Antibody Fv substitutions against a DUF503 protein

The target is a DUF503 domain-containing protein from Fusobacteriaceae, and the sequence used here may be one domain of it. The site spans several strands, an adjoining helix and a loop, with hydrophobic side chains set among acidic and basic ones.

Target sequence: MYVAAVKIKIRFVISFSLKDKRMRLRSIKDKFTSKFKTQLTEVELQDNKNFTVLGFSFVTGSYSLAQSIEGKMVAYIEDNCEDEIVDIDSYIEKF

Starting Fv: VH: EVQLQESGPSLVKPSQTLSLTCSVTGVAVKLYKLNWIRKFPGNKFEYMGYINHGDEVYYNPSLKSRISFTRDTSKNQFYLKLNSVTTEDTATYYCAIEMFDIWGAGTTVTVSS VL: DVVMTQSPVSLPVSLGDQASISCRSSQSLSLGSYLNYVHWFLQKPGQSPKLLIYKASKRASGVPDRFSGSGSGTDFTFKISRVEAEDLGVYFCFQFHGRLVTFGGGTKLEIK

Predicted starting complex, target first:
């Protein structure tokens, strides 16, 4: 079994209030969970107005399938978020 | 304007520790993924690894734990240490941020007796 | 171990020519993975590396539209539609594999 854990760092082009940031993130979190049935959570930089780090994890039977699923999940976030992905930190580990 | 500048010795003797500094202006290093890359003679680049906004590190396995990365967010700097250098560590060393959006100009380090 | 093979090593051109550079990965890059995108940068003598193309086909800020990239799987291409004197230098591809990054060997773009 392979475990994938992914963090996606996003930079906001326009500086928002923390309230506006959380509303914007709620939309993408809800869409992501509906699409993939997996939680998308803000895991870092929660109190920063210009950045966020979103995280998710999943399991699969193969390394190559984990890479493919990760790519689809990341592409979905990019397509449904107007802000720029500036870093992805992921690892896929045999468990 | 974001700028990165590498600094350190240009000549290091074999078996010593190479220490390099990347000084950053225009952004706060505490928010960024901070990378080290080197270019060997003959245009061969090698990724050395990163330290990120959470002080998490990644080291290229090829460097066999000879390296360590640290940062000082109050000085807006991040650092490379490479232990037990040999002539094969002669290279130009670069720092870069995030997904290599911006690079420093590089600093050339020669390892020689 | 992923190996990036870049060709040609040297590309002599006349100004105004189209230039094309190939980058091939030793492992297939699965569709849809953001981490498997190939990126391209230019290094001119004495200058910092400059990112030109990211995510296979997106131009970095301030990069002219004569620069383009394409490809998928193991084969990626970088093109200059009309070479200008300021375009001369060494072009490199690179990609992320998890947290590791691998680089092509470079292509020197030079005048015939």
């Amino acid at each position: 079994m392979y475990v994938a854990a992914v963090k996606i760092k996003i930079r906001f082009v326009i500086s928002f209030s923390l309230k506006d940031k959380r509303m914007r993130l709620r939309s993408i979190k809800d869409k992501f969970t509906s699409k993939f049935k997996t939680q998308l959570t803000e895991v870092e930089l929660q109190d920063n107005k210009n950045f966020t780090v979103l995280g998710f994890s999943f399991v699969t039977g193969s390394y190559s399938l984990a890479q493919s699923i990760e790519g689809k999940m990341v592409a979905y976030i990019e397509d449904n978020c107007e802000d720029e992905i500036v870093d992805i930190d992921s690892y896929i580990e045999k468990f | 304007e974001v700028q990165l500048q590498e600094s350190g010795p240009s000549l290091v003797k074999p078996s010593q520790t190479l220490s390099l500094t990347c000084s950053v202006t225009g952004v706060a290093v505490k928010l960024y993924k901070l990378n080290w890359i080197r270019k060997f003679p003959g245009n061969k680049f090698e990724y050395m690894g990163y330290i990120n906004h959470g002080d998490e590190v990644y080291y290229n396995p090829s460097l066999k734990s000879r390296i360590s990365f640290t940062r000082d967010t109050s000085k807006n700097q991040f650092y490379l240490k490479l232990n037990s250098v040999t002539t094969e560590d002669t290279a130009t060393y670069y720092c870069a941020i995030e997904m290599f959006d911006i690079w420093g100009a590089g600093t050339t380090v020669t390892v020689s007796s | 171990d992923v190996v990036m093979t870049q060709s040609p090593v040297s590309l002599p051109v006349s100004l105004g020519d189209q230039a094309s550079i190939s980058c091939r990965s030793s492992q297939s890059l699965s569709l849809g993975s953001y981490l498997n995108y190939v990126h391209w940068f230019l290094q001119k003598p004495g200058q910092s590396p400059k990112l030109l193309i990211y995510k296979a086909s997106k131009r970095a800020s301030g990069v002219p539209d004569r620069f383009s990239g394409s490809g998928s799987g193991t084969d990626f291409t970088f093109k200059i539609s009309r070479v200008e004197a300021e375009d001369l230098g060494v072009y490199f591809c690179f990609q992320f594999h998890g947290r590791l990054v691998t680089f092509g060997g470079g292509t020197k773009l030079e005048i015939k």

All structures and outcomes here come from computation, and none is a measurement. Binder residues are marked heavy or light, and numbering is sequential along each chain.

In the starting design, heavy Leu31 and Tyr32 rest against target Phe51, and heavy Met99 against target Val86 and Asp87. Heavy Lys33, Glu56 and Glu98 form salt bridges with target Asp87, Lys7 and Lys9, respectively, while light Lys55 and Arg99 pair with target Glu78 and Asp89. Each mutant is made from and compared with the parent, meaning the best design so far.

The first mutant combines light Gly32His in CDR-L1 with light Arg99Trp in CDR-L3. The glycine grazes target Gly71 and Ala75, and the arginine lies against target Tyr91 as well as pairing with Asp89. The modelled interface deteriorates. The histidine only brushes target Glu78, and the tryptophan Asp89. Losing the salt bridge is a likely cause, though the two substitutions cannot be separated.

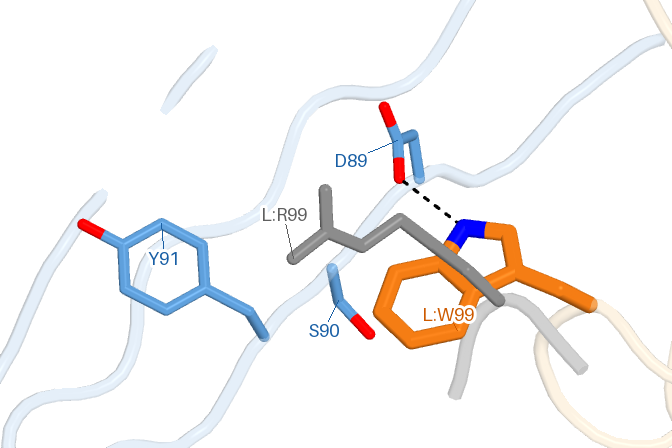
Light Arg99Trp near target Asp89, Ser90 and Tyr91, with the old side chain gray, the new one orange and target residues blue. Here and below, any dashes link polar atoms that lie close in one sampled model; the text goes by what most predictions agree on, which may be fewer bonds.

Heavy Met99Asn replaces the CDR-H3 side chain that covers target Val86 and Asp87. Predicted binding is about the same, and the parent stays. The asparagine hydrogen-bonds to the backbone of target Val86, which may compensate for the lost hydrophobic contact. Light Arg99 also stops packing against target Asp89.

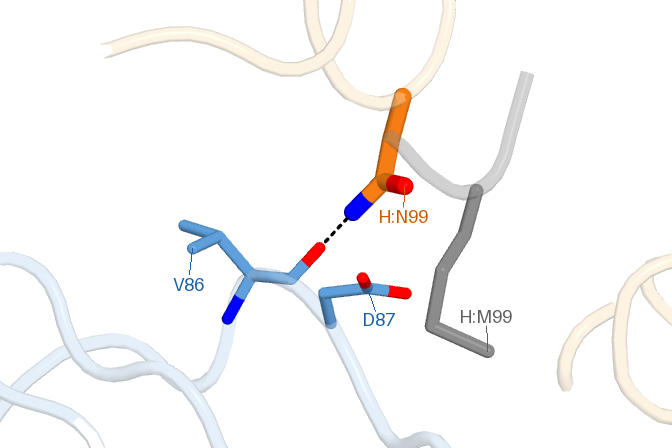
Heavy Met99Asn beside target Val86 and Asp87.

Heavy Tyr32Asp puts a short acid in place of the CDR-H1 ring that meets target Phe51. This is a far poorer predicted binder, and it cannot be placed reliably on the target. A carboxylate is probably a bad replacement for an aromatic surface, since it is costly to strip of water beside a phenylalanine.

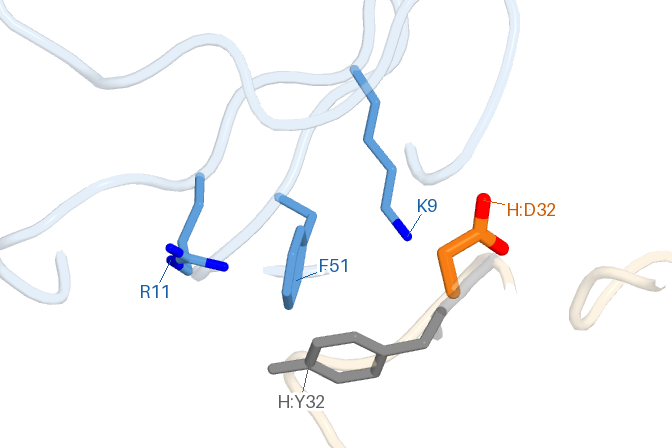
Heavy Tyr32Asp, laid onto the parent's pose, with target Lys9, Arg11 and Phe51.

Light Leu35Phe enlarges a CDR-L1 residue that only skims target Glu70 and Ser90. The modelled interface improves, and this mutant becomes the parent. The phenylalanine settles against target Ile88, while light Arg99 gives up its packing against target Asp89. The larger ring seems to reach hydrophobic surface that the leucine misses.

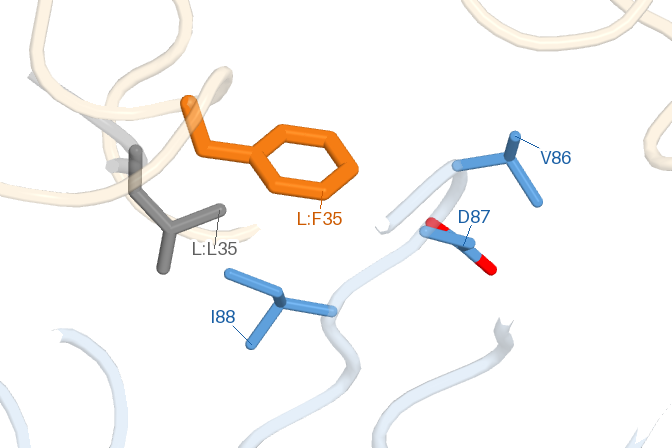
Light Leu35Phe with target Val86, Asp87 and Ile88, the old binder laid onto the new pose.

Heavy Tyr32Gly removes the side chain next to target Phe51 altogether. Predicted binding falls sharply, and no dependable pose emerges. Because glycine and aspartate fare alike, the missing ring is a better explanation than added charge alone. The tyrosine may also help to hold its loop in shape.

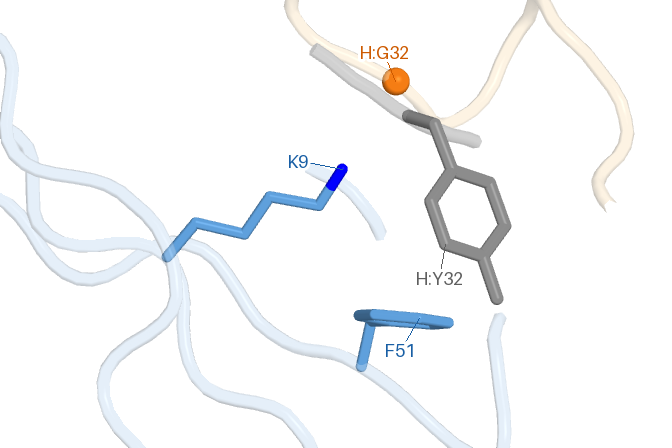
Heavy Tyr32Gly near target Lys9 and Phe51.

Light His97Tyr alters a CDR-L3 residue with no consistent target contact. The modelled interface is neither better nor worse, so the parent keeps its histidine. The tyrosine hydrogen-bonds to target Gln67, and light Lys55 gains a salt bridge to target Glu84. These polar contacts may do little more than replace interactions with water.

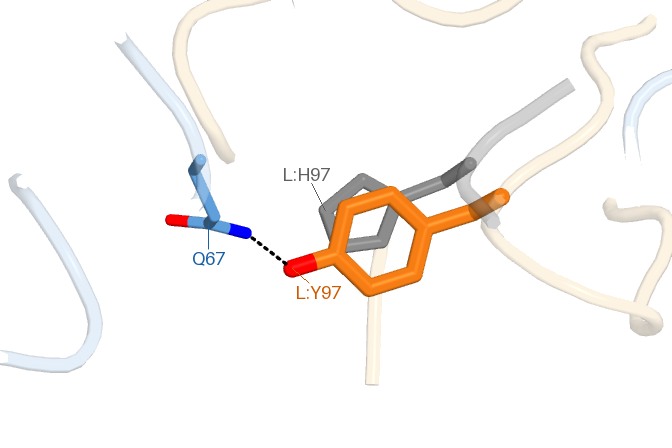
Light His97Tyr beside target Gln67.

Heavy Leu31Arg changes a CDR-H1 residue whose side chain touches target Phe51 and whose backbone hydrogen-bonds to target Lys9. The result is a much poorer predicted binder with an uncertain placement. Arginine probably spoils the hydrophobic contact while bringing a positive charge close to that lysine.

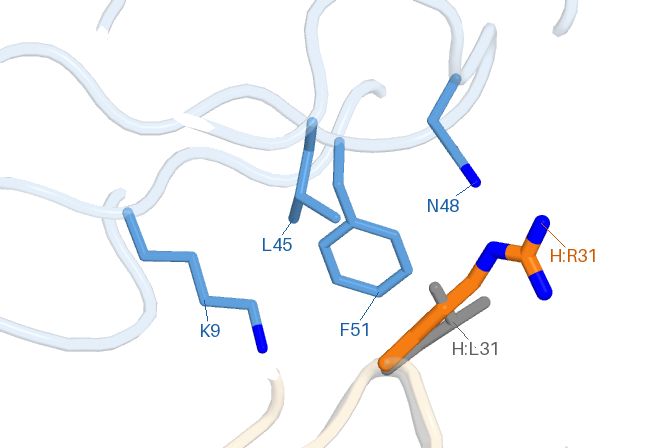
Heavy Leu31Arg with target Lys9, Leu45, Asn48 and Phe51.

Heavy Glu98Ser shortens the CDR-H3 residue that pairs with target Lys9 and lies against Val86. The modelled interface deteriorates. Serine scarcely reaches the valine and cannot form the salt bridge, which probably explains the decline. A new hydrogen bond from heavy His53 to target Lys9 and contact between light Phe35 and target Ser90 do not make up for it.

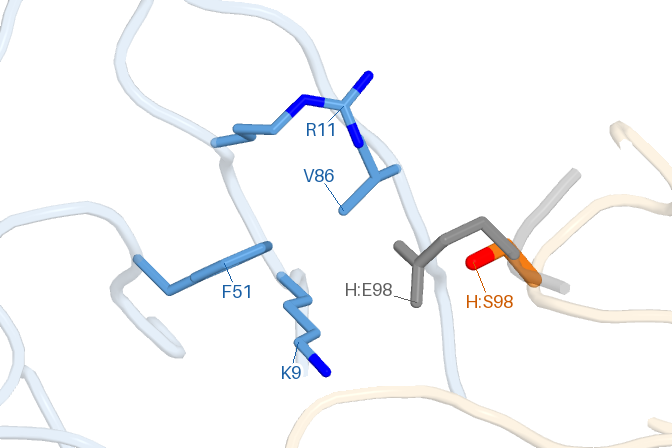
Heavy Glu98Ser with target Lys9, Arg11, Phe51 and Val86.

Heavy Glu98Trp puts a bulky ring at the same position by target Lys9 and Val86. Here the modelled interface deteriorates severely, leaving no trustworthy pose. Tryptophan removes the charge just as serine does, and its bulk may also crowd the site, which would account for the larger loss.

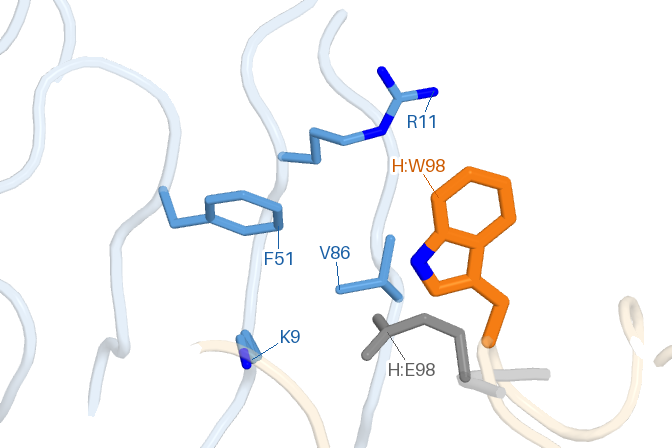
Heavy Glu98Trp with target Lys9, Arg11, Phe51 and Val86.

Light Tyr34Pro comes together with light His97Tyr. In this parent, light Tyr34 only brushes target Glu78, and the histidine has no lasting contact. The mutant is a better predicted binder, and both substitutions pass into the new parent. The proline makes no steady contact, but light Tyr97 now hydrogen-bonds to target Glu70 and rests on Ile88. Light Tyr37 gains a hydrogen bond to target Glu78 and contact with Ile88, and light Tyr54 meets target Glu84. Since light His97Tyr alone is neutral, the proline may reshape CDR-L1 so that these rings seat better. Its effect without light Tyr97 is untested.

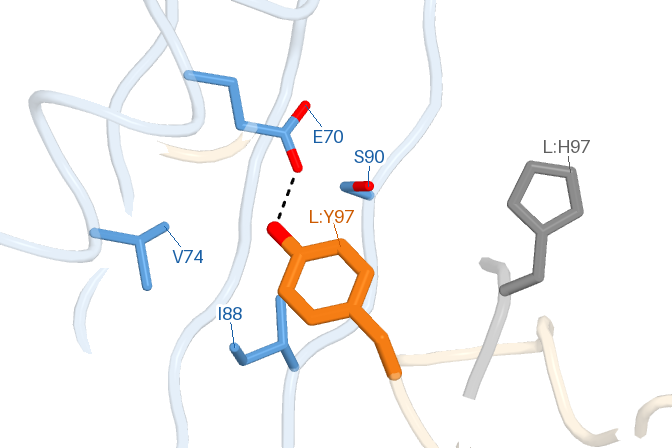
Light His97Tyr with target Glu70, Val74, Ile88 and Ser90, the old binder laid onto the new pose.

Heavy Val57Leu and heavy Met99Gly change a CDR-H2 residue without a regular target contact and the methionine lying on target Val86. The pair gives a poorer predicted binder. The leucine finds no partner, and the glycine hardly reaches the valine. Heavy Asp101 loses its salt bridge to target Arg11, and target Glu84 loses its packing with light Tyr54 and its bridge to light Lys55, although light Phe35 picks up target Ala75 and Asp79. Removing the methionine is the likelier cause, but this mutant does not isolate it.

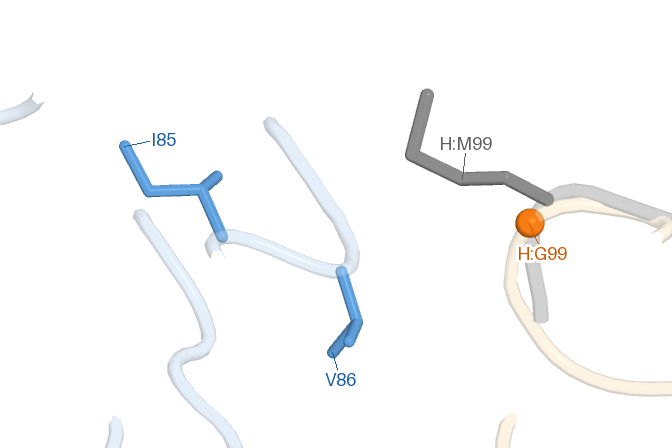
Heavy Met99Gly beside target Ile85 and Val86.

Light Tyr37Arg is paired with light Lys58Ser. The tyrosine hydrogen-bonds to target Glu78 and leans on Ile88, while the CDR-L2 lysine lightly touches target Glu78 and Glu84. The modelled interface deteriorates. Despite its complementary charge, the arginine merely grazes target Glu78, and the serine has no stable contact. Light Tyr54 and Lys55 lose interactions around target Glu84 and Ile85, even as light Pro34 and Phe35 gain hydrophobic ones. Tyrosine's combination of ring and hydroxyl may suit this spot better than a charge, though either substitution could be responsible.

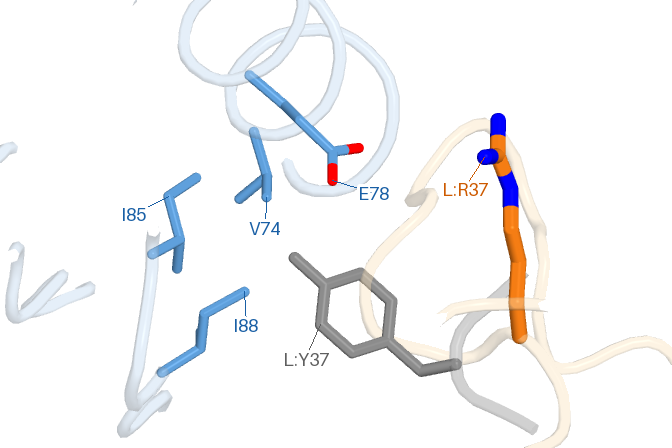
Light Tyr37Arg with target Val74, Glu78, Ile85 and Ile88.

Heavy Tyr50Asp and light Leu31Tyr replace residues with only faint contacts, the tyrosine to target Asp89 and the leucine to target Gln67, Gly71 and Lys72. This mutant is a poorer predicted binder. The aspartate has no steady partner, and the new tyrosine just skims the helix, although light Ser33 and Pro34 gain contact there. An acid near target Asp89, or the loss of the heavy-chain ring, could be the cost, but neither is isolated here.

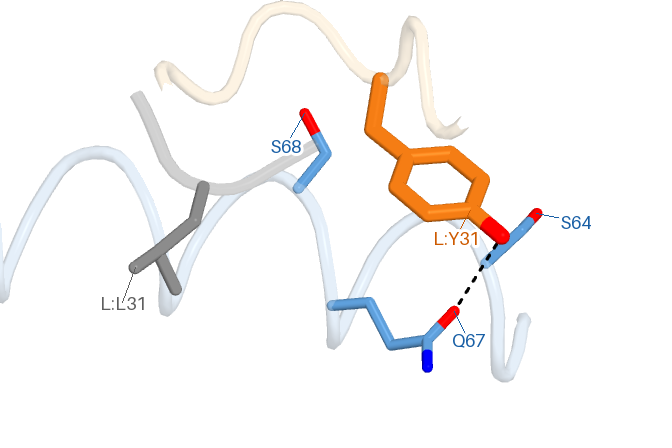
Light Leu31Tyr with target Ser64, Gln67 and Ser68, the old binder laid onto the new pose.

Light Leu31Arg changes the same leucine at the helix, while light Tyr54His changes a framework residue that lies against target Glu84 and hydrogen-bonds to it. Predicted binding holds roughly level, and the parent is retained. The arginine brushes target Ser68, and the histidine has no settled contact. Light Lys55 lets go of target Glu84 and Ile85, and heavy Asp101 leaves target Arg11 and sits near the like-charged Glu84. Heavy His53 gains a hydrogen bond to target Lys9. The contacts do not readily explain why these losses cost so little.

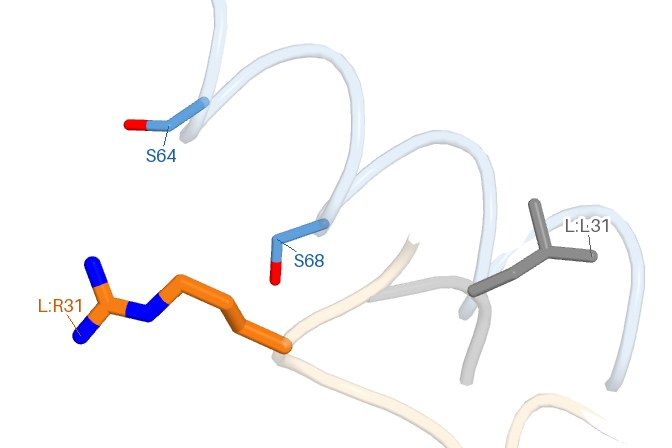
Light Leu31Arg with target Ser64 and Ser68, the old binder laid onto the new pose.

Heavy Met99Gly, now on its own, removes the side chain resting on target Val86. The modelled interface deteriorates greatly. Only a trace of that contact remains, and heavy Asp101, light Tyr54 and light Lys55 lose interactions with target Arg11, Glu84 and Ile85, respectively. Asparagine is tolerated in the starting design, so the position may need a side chain to fill space or restrain CDR-H3, without requiring methionine. The milder decline alongside heavy Val57Leu has no clear explanation.

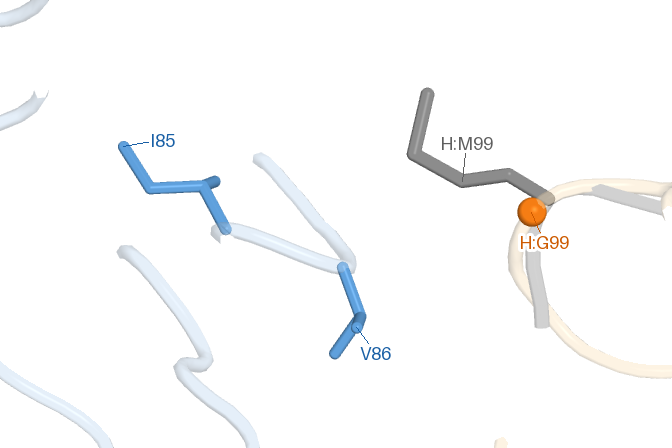
Heavy Met99Gly with target Ile85 and Val86.

Light Gly32Arg and light Gly98Pro replace two glycines. The former grazes target Gly71 and Lys72, and the latter shares a backbone-to-backbone hydrogen bond with target Ile88. Together they make a poorer predicted binder. The arginine just reaches target Gln67, the backbone bond disappears, and light Phe35 takes over from light Tyr37 against target Ile88. Proline lacks an amide hydrogen and restricts the backbone, so it plausibly breaks that bond, though the arginine may share in the decline.

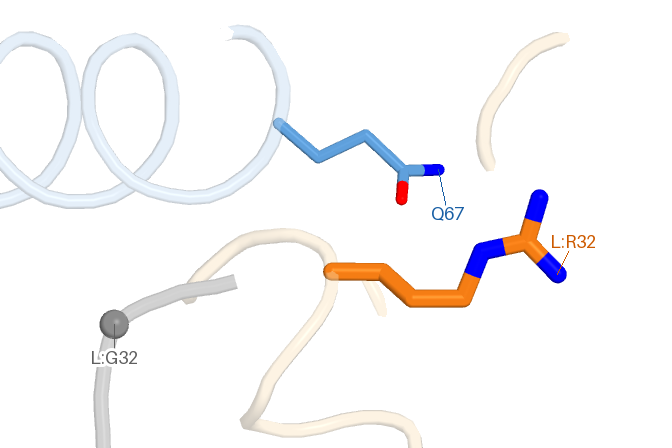
Light Gly32Arg near target Gln67, the old binder laid onto the new pose.

Heavy Tyr50Asn exchanges the CDR-H2 ring at the fringe of target Asp89 for a small amide. The modelled interface deteriorates. The asparagine makes no persistent contact, and heavy Asp101 loses its bridge to target Arg11, although heavy Glu56 is no longer close to the like-charged target Asp89. With both the neutral and the acidic replacement appearing in poorer mutants, the ring may matter mainly as support for neighbouring loops.

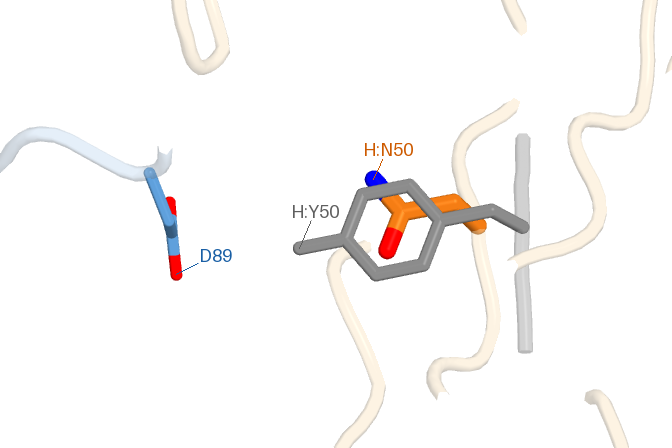
Heavy Tyr50Asn near target Asp89.

Light Tyr54Trp and light Lys58Glu enlarge the ring that hydrogen-bonds to target Glu84 and reverse a charge at the edge of target Glu78 and Glu84. A far poorer predicted binder results. The tryptophan only skims target Ile85, and the glutamate has no regular contact. Light Tyr37 loses its bond to target Glu78, and light Lys55 its links to target Glu84 and Ile85, while heavy Met99 and light Phe35 gain some packing. Since the mutant carrying light His54 is tolerated, excess bulk or repulsion from the acidic patch seems likelier than loss of the tyrosine itself.

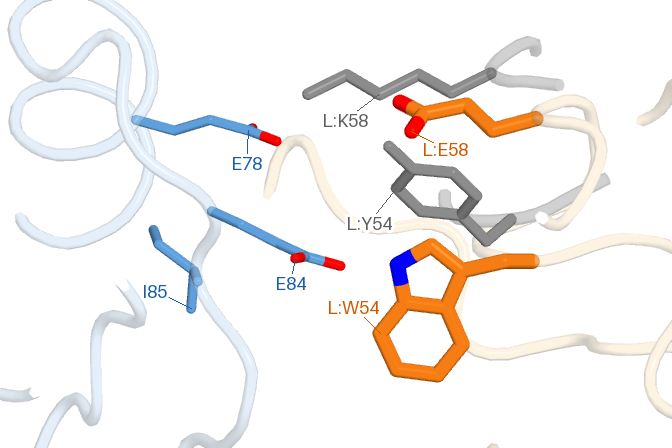
Light Tyr54Trp and Lys58Glu with target Glu78, Glu84 and Ile85.

The best design overall carries light Tyr34Pro, Leu35Phe and His97Tyr with an unchanged heavy chain. It is a far better predicted binder than the start, and its interface is modelled with moderate confidence.

Final Fv: VH: EVQLQESGPSLVKPSQTLSLTCSVTGVAVKLYKLNWIRKFPGNKFEYMGYINHGDEVYYNPSLKSRISFTRDTSKNQFYLKLNSVTTEDTATYYCAIEMFDIWGAGTTVTVSS VL: DVVMTQSPVSLPVSLGDQASISCRSSQSLSLGSPFNYVHWFLQKPGQSPKLLIYKASKRASGVPDRFSGSGSGTDFTFKISRVEAEDLGVYFCFQFYGRLVTFGGGTKLEIK

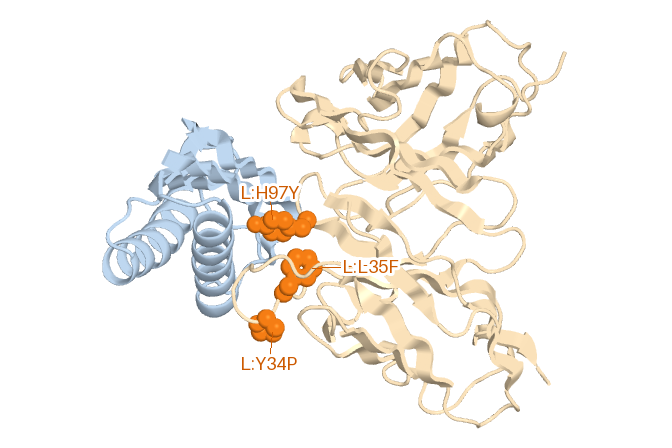
The whole final complex, with the target pale blue, the binder pale orange and the side chains that differ from the start as orange spheres.

On the heavy chain, the predictions favor hydrophobic Leu31 and aromatic Tyr32 against target Phe51, an acid at position 98 opposite target Lys9, and a side chain at position 99 that reaches target Val86. They also favor keeping the ring of heavy Tyr50, despite its slight contact. Heavy Lys33, His53 and Glu56 supply further polar contacts, but no mutant tests them.

On the light chain, the predictions favor phenylalanine at position 35 and Pro34 together with Tyr97. In that setting, light Tyr37 and Tyr97 cover target Ile88 while hydrogen-bonding to the helix glutamates, and light Phe35 no longer packs there. Light Gly98 provides a backbone bond to target Ile88, and light Lys55 and Arg99 offer positive charges to the target's acids. The evidence for light Tyr37, Gly98 and Arg99 comes from paired substitutions, and that for light Lys55 from contacts alone.

The predictions weigh most against removing the ring at heavy 32, placing arginine at heavy 31, tryptophan at heavy 98 or glycine at heavy 99, and combining extra bulk with negative charge beside target Glu78 and Glu84.